The target was a trafficking protein particle complex subunit from Saccharomycetales.

Target sequence: MGVKSIYILNKAGGLIFQRDFGDSLSKLDSNDYLVIAGTLHSVHAITTRISPVAGSSGLTVMETPSFSLHIFQSQTGIKFMILTDRQQYGIDSIASRIHHLYSDYVMKNPFYTLEMPIRCEKFDRYLGAYISTVA

Starting nanobody, numbered sequentially along the chain: QVQLQESGGGLVQAGGSLRLSCAASGSVSPDDIMGWYRQAPGKQRELVAAILTEEISMYANSVKGRFTISRDNAANTVYLQMNSLKPEDTAVYYCNVLRGLGPFEYIDYWGQGTQVTVSS

Co-folded model of the target and the binder:
């Protein structure tokens, strides 16, 4: 089990990063993607109304019949959505690490413009390396 | 226009249970998101739970596994079953309806709140 996918949304709800993880047996099916698409605006609306909270206290979870979506946001309003199996353990540590990678390799990149799609090779590479250790 | 009335709050011993109800009057659609928020003294209001569809709900991590949100569309009523209550659950609980007006445009309706107090 482990992390199946990661979505990062800007403050306005635009998708700025998306990546699927895992092999073909653990891959999201077409129904999973329809559920995500059908609920994305609702998740954005709800999270826009929640104040950012540092650390694990800021986590919320959306439960579906087939997966869990763990959601937190940075103090700048960037929204992180971590899609997992329904009983993923250690999500607090996973969320903290992902936020750290974003902070170090995206926010501190002098050529990156906030709110724009993430095109940071180091972020993508280190994220993939990390997720492979928790899968 | 939607008006919301919460009920079911009260004083309960730690480890106990309460069931909150919120009846909506006016026009409420099955597409509206109904939910519960709470605010303790000196703290910001936080999400407790929201029901997006019959099968999809959101929860604060702190209440997952203890609280269950449900909805009766025929009665325009949302419920919050709160089990294994802890003193830190003490707060005013507010019912909310969140309605989409278009892409990225939403309006809220709020109840007056119901007090939940959990004694040790």
């Amino acid at each position: 089990m482990g992390v199946k996918s990661i979505y990062i949304l800007n403050k306005a709800g635009g998708l700025i990063f998306q990546r699927d993880f895992g092999d073909s047996l653990s891959k999201l099916d077409s129904n999973d993607y329809l559920v995500i698409a059908g609920t994305l605006h609702s998740v954005h609306a709800i999270t826009t109304r929640i104040s950012p909270v540092a650390g694990s206290s800021g986590l919320t979870v959306m439960e579906t019949p087939s997966f869990s979506l763990h959601i937190f946001q940075s103090q700048t309003g960037i929204k992180f959505m971590i899609l997992t199996d329904r009983q993923q353990y250690g999500i607090d540590s996973i969320a903290s690490r992902i936020h750290h990678l974003y902070s170090d390799y995206v926010m501190k990149n002098p050529f990156y413009t906030l709110e724009m799609p993430i095109r940071c090779e180091k972020f993508d590479r280190y994220l993939g390396a990390y997720i492979s250790t928790v899968a | 226009q939607v008006q919301l009335q919460e009920s079911g709050g009260g004083l309960v011993q730690a480890g106990g249970s309460l069931r909150l109800s919120c009846a909506a009057s006016g026009s409420v659609s099955p597409d509206d998101i109904m939910g519960w928020y709470r605010q303790a003294p000196g703290k910001q209001r936080e999400l407790v739970a929201a029901i997006l569809t019959e099968e999809i709900s959101m929860y604060a991590n702190s209440v997952k596994g203890r609280f269950t949100i449900s909805r009766d569309n025929a009665a325009n009523t949302v419920y919050l079953q709160m089990n294994s209550l802890k003193p830190e659950d003490t707060a005013v609980y507010y019912c909310n309806v969140l309605r989409g007006l278009g892409p990225f445009e939403y309006i809220d309706y709020w109840g007056q709140g119901t007090q939940v107090t959990v004694s040790s």

All structures, and all verdicts on whether a substitution strengthened, weakened or maintained binding, were computed rather than measured.

The first step, Y59F in CDR2, outperformed the starting design in silico. Binder Tyr59 had formed a backbone-to-backbone hydrogen bond with Val61 in a target strand, and Phe59 kept it. Removing the hydroxyl left that contact unchanged, so the interface did not explain the gain. This variant became the reference.

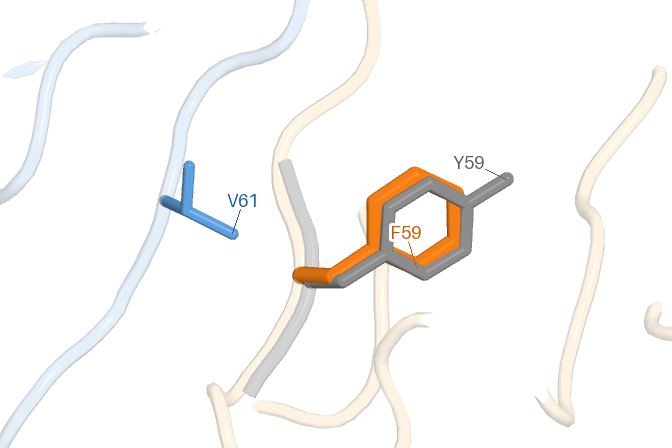
Y59F beside target Val61, with the old side chain in gray, the new one in orange and target residues in blue. Each close-up shows one of several predicted models, with close polar atoms joined by dashes; a bond that most other predictions lack is treated as absent in the text.

The CDR3 pair L98F/Y106R was far inferior to the reference by the score. Binder Leu98 had rested against target Ala45 and Arg49, whereas Phe98 reached only Ala45. Binder Arg106 exchanged the tyrosine's packing on target His41 and Ala45 for hydrogen bonds to Thr48 and the Ala45 backbone, but brought a positive charge close to target Arg49. Repulsion may have contributed, although the effects of the two substitutions could not be separated.

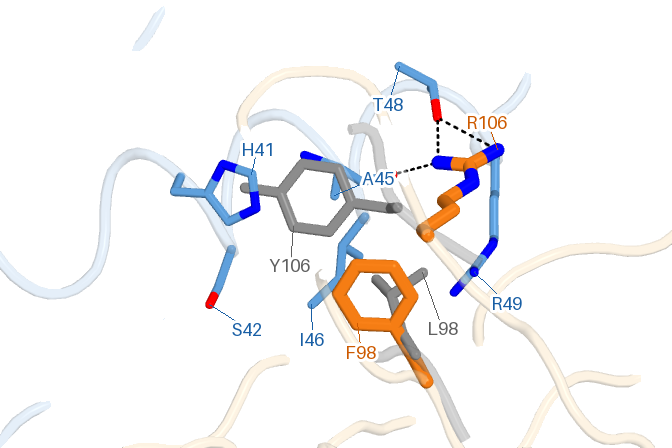
L98F/Y106R with target His41, Ala45, Thr48, Arg49 and nearby residues.

Y106H underperformed in silico. The histidine retained the tyrosine's contacts with target His41 and Ala45, added a hydrogen bond to His41 and reached Arg49. Binder Phe104, however, lost its contact with His41, a cost that the smaller ring's new interactions may not have offset.

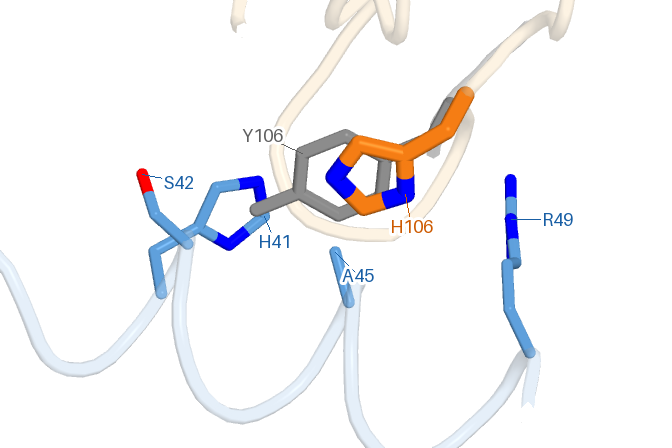
Y106H with target His41, Ser42, Ala45 and Arg49.

In CDR1, I33L proved markedly inferior by the score. Binder Ile33 had lain against Ser42 of the target helix, while Leu33 met Ile46 instead. Binder framework residues Tyr37 and Leu47 lost their respective contacts with target Ile50 and Thr60, suggesting that the altered branching shifted the fit more widely.

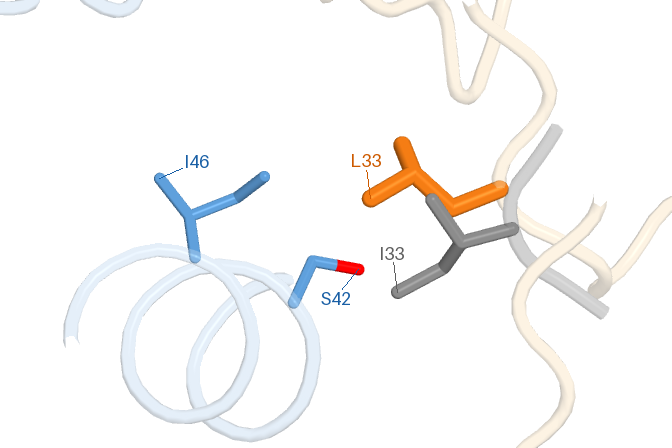
I33L with target Ser42 and Ile46.

The next step, M58V in CDR2, underperformed by a wide margin in silico. Binder Met58 had spanned target Val43, Ile46 and Met62, a hydrophobic patch between helix and strand. Valine touched only Met62, probably being too short to fill the space, and binder Leu47 also parted from target Ile46 and Thr60.

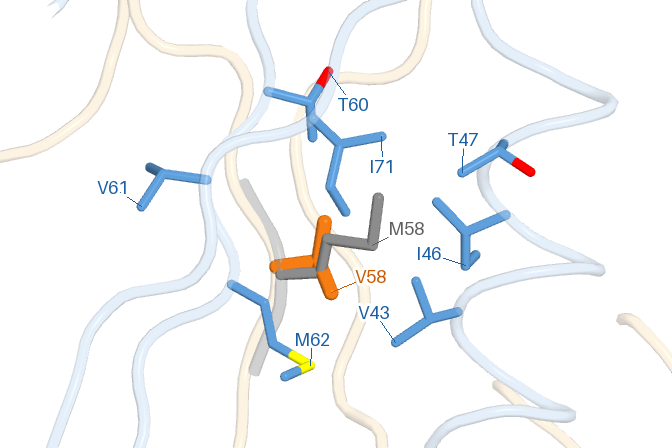
M58V with target Val43, Ile46, Met62 and surrounding residues.

I107L in CDR3 was about level with the reference by the score and was not retained. Binder Ile107 had only grazed target Arg49, and leucine made no consistent contact, as expected for a position at the edge of the interface.

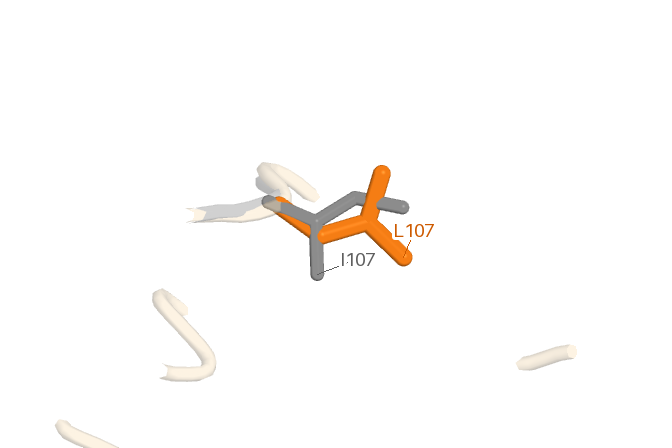
I107L, with no target residue near enough to be drawn.

L52F/F104Y was superior to the reference by the score. In CDR2, Leu52 had contacted target Thr39 and Ser42, and the larger Phe52 extended this packing to the hydrophobic Val43, Ile46 and Met62. In CDR3, Tyr104 kept the phenylalanine's contacts with target Gly13 and His41, gave up His44 and gained a hydrogen bond to His41. Binder Tyr106 also acquired packing and hydrogen bonding with target Ser42, while binder Leu98 left Ala45. Better hydrophobic filling and added polar contacts could both have helped, but neither substitution was tested alone. Both were carried into the new reference.

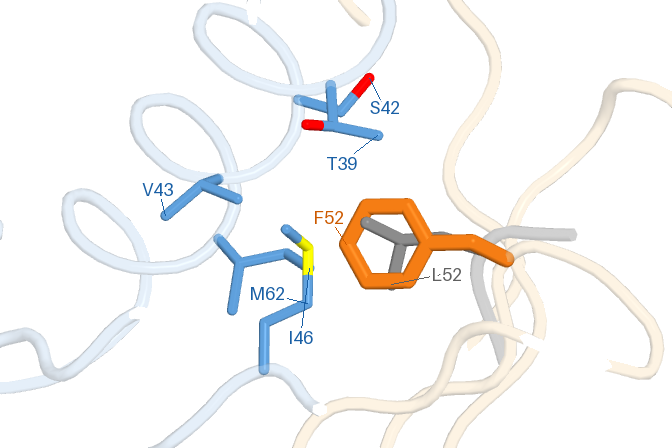
L52F with target Thr39, Ser42, Val43, Ile46 and Met62.

F52Y underperformed severely in silico. Binder Phe52 had fitted between the target helix and Met62, but with tyrosine the complex could not be modelled reliably. The added hydroxyl may have been too bulky or too polar for this largely hydrophobic site.

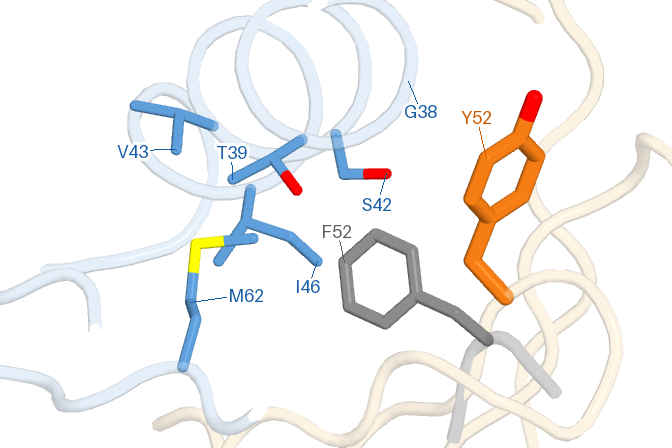
F52Y with target Thr39, Ser42, Val43, Ile46, Met62 and neighbouring Gly38.

With L98Y, the design was far inferior by the score. Tyrosine kept the leucine's contact with target Arg49 and added Ala45, but binder Tyr104 no longer packed against target Gly13 or His41. A large ring at position 98 may have displaced the rest of CDR3, which would also fit the earlier result for the pair containing Phe98.

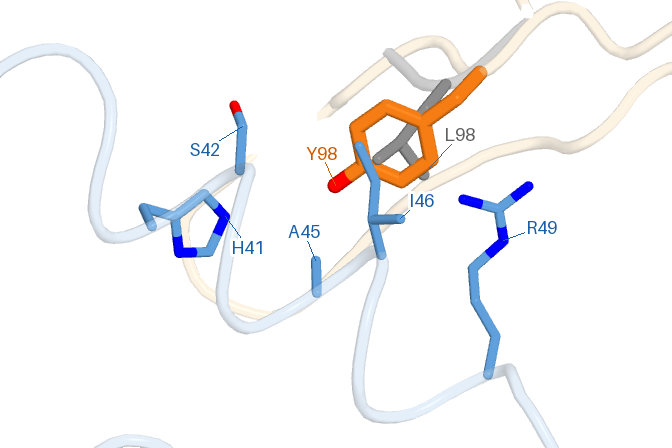
L98Y with target Ala45, Arg49 and adjacent helix residues.

Y106L substantially underperformed the reference in silico. Binder Tyr106 had covered target His41, Ser42 and Ala45 and hydrogen-bonded to Ser42, including its backbone. Leucine, lacking both ring and hydroxyl, kept only Ala45. Binder Leu98 and Asp108 also stopped packing against target Arg49, so the tyrosine may have helped to position the loop.

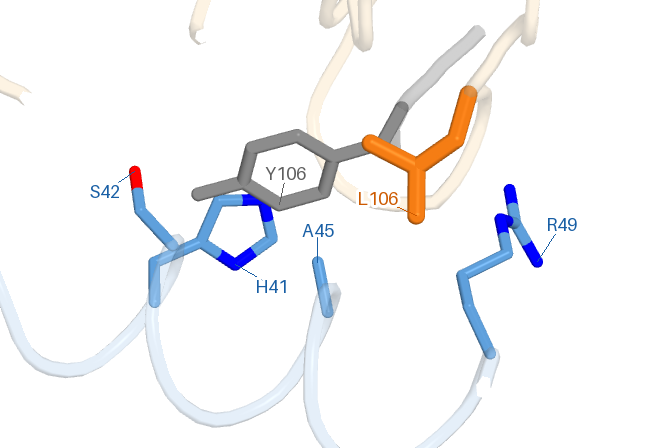
Y106L with target His41, Ser42, Ala45 and Arg49.

By the score, A50L in CDR2 was greatly inferior. Binder Ala50 had only brushed target Ile46, and leucine made fuller contact with it. However, binder Leu47 lost target Ile46 and Thr60, and binder Phe52 lost Thr39. The larger side chain probably crowded neighbours that already covered this surface.

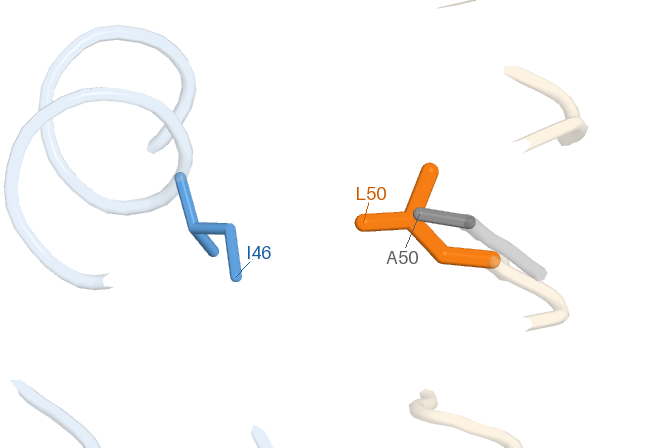
A50L beside target Ile46.

D108Q in CDR3 underperformed heavily in silico. Binder Asp108 had packed against target Arg49 and formed a salt bridge with it, whereas the neutral glutamine scarcely reached it. Binder Leu98 lost Arg49 too, and binder Tyr106 lost its hydrogen bond to the target Ser42 backbone. The charge pair likely anchored this end of CDR3.

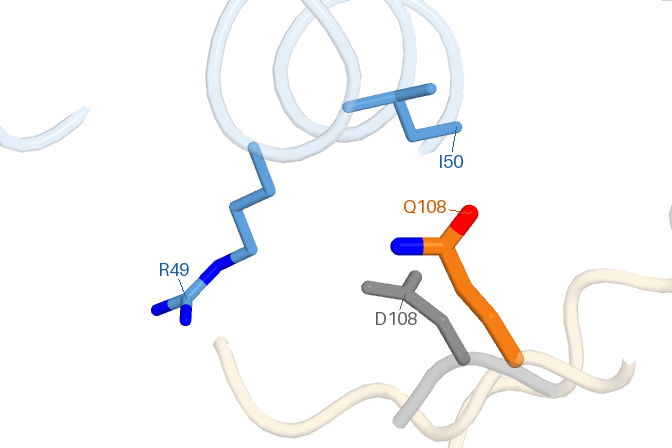
D108Q with target Arg49 and Ile50.

A further CDR2 substitution, E55P, was far inferior by the score. Glutamate and proline both rested on target Pro65, so the local contact did not account for the result. Proline's constrained backbone may have reshaped the loop, since binder Phe52 lost target Val43, and more distant contacts of binder Leu47 and Tyr104 also disappeared.

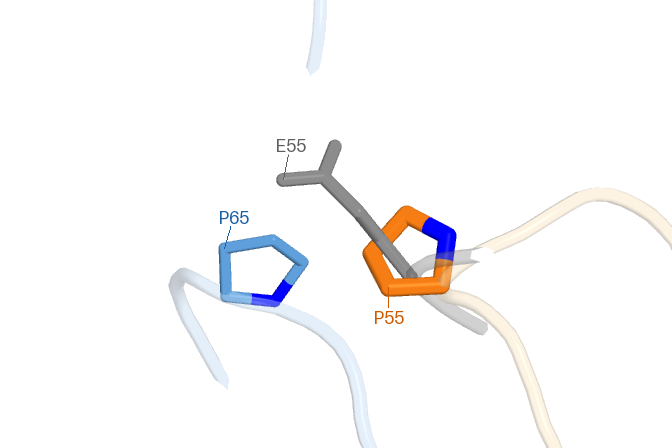
E55P beside target Pro65.

Y106V also underperformed strongly in silico. Valine kept only the contact with target Ala45, giving up the tyrosine's packing on His41 and its interactions with Ser42. Binder Pro103 gained a backbone hydrogen bond to target His41, but binder Leu98 and Tyr104 lost Arg49 and Gly13, respectively. As with leucine, an aliphatic side chain seemed unable to replace the phenol ring.

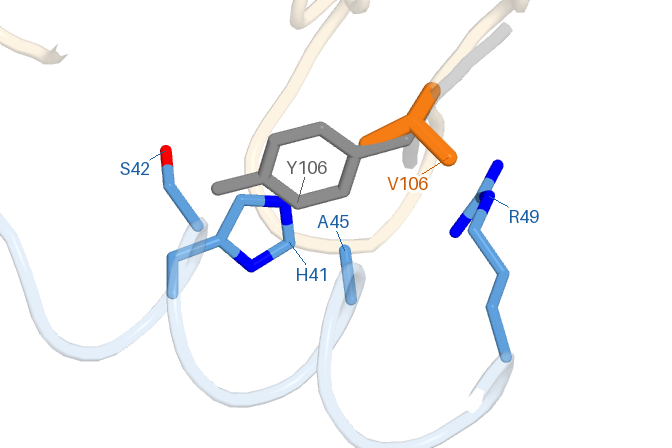
Y106V with target His41, Ser42, Ala45 and Arg49.

S57T/Y106H was markedly inferior to the reference by the score. In CDR2, Thr57 preserved the serine's backbone hydrogen bond with target Glu63. Binder His106 still lay on target His41 and Ala45 but lacked all of the tyrosine's interactions with Ser42. This loss was a plausible cause, given that Y106H alone had underperformed an earlier reference, but a contribution from S57T could not be excluded.

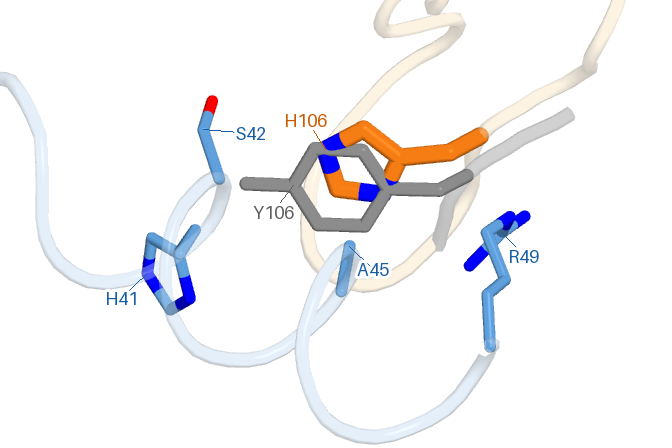
Y106H with target His41, Ser42, Ala45 and Arg49.

F59N underperformed by a large margin in silico and gave no dependable model of the complex. Binder Phe59 had bonded to target Val61 through its backbone, which asparagine could in principle also do, so the contacts offered no explanation. The aromatic ring shared by tyrosine and phenylalanine may have supported the binder's own strand.

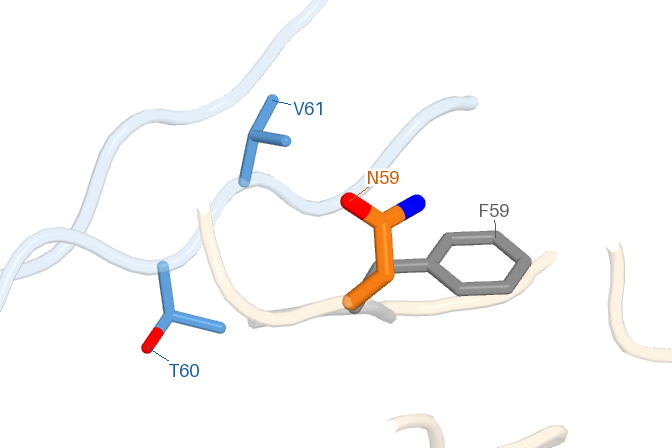
F59N with target Thr60 and Val61.

The best design overall carried L52F/Y59F/F104Y. It outperformed the starting nanobody in silico, and its interface was predicted with confidence.

Final sequence: QVQLQESGGGLVQAGGSLRLSCAASGSVSPDDIMGWYRQAPGKQRELVAAIFTEEISMFANSVKGRFTISRDNAANTVYLQMNSLKPEDTAVYYCNVLRGLGPYEYIDYWGQGTQVTVSS

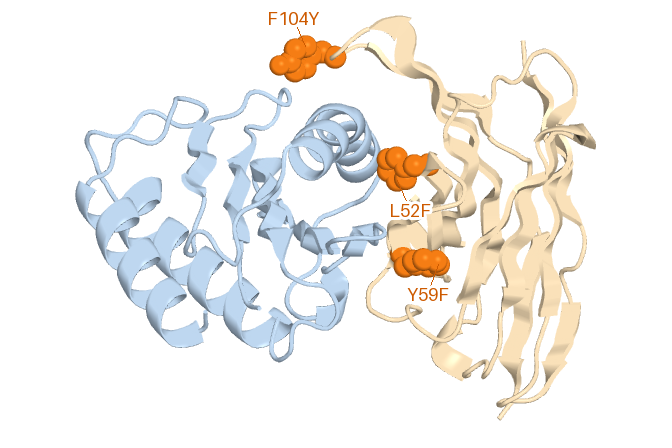
The final complex, with the target in pale blue, the binder in pale orange and the side chains that differ from the start as orange spheres.

The predictions favored a binder that paired with the target's strand while covering the adjacent helix. Binder Ser57, Phe59 and Asn61 made backbone hydrogen bonds to target Glu63, Val61 and Leu59, respectively, supported by a salt bridge from binder Lys64 to Glu63. Phenylalanine was the preferred side chain tested at binder position 59. The target's hydrophobic patch of Val43, Ile46 and Met62 was best served by a long, flexible Met58 and a nonpolar aromatic Phe52, with Ile33 and a small Ala50 retained nearby on the binder.

Along the helix, the models favored binder Tyr106 for its ring and its hydrogen bonding to target Ser42, and binder Leu98 and an acidic Asp108 against target Arg49. Binder Tyr104 engaged target His41, although its benefit was seen only together with Phe52, and binder position 107 tolerated leucine. The predictions argued against extra bulk at binder positions 50 and 98, a hydroxyl on the ring at 52, proline at 55, a short side chain at 58, asparagine at 59, any of the tested replacements for Tyr106, and loss of the negative charge facing target Arg49.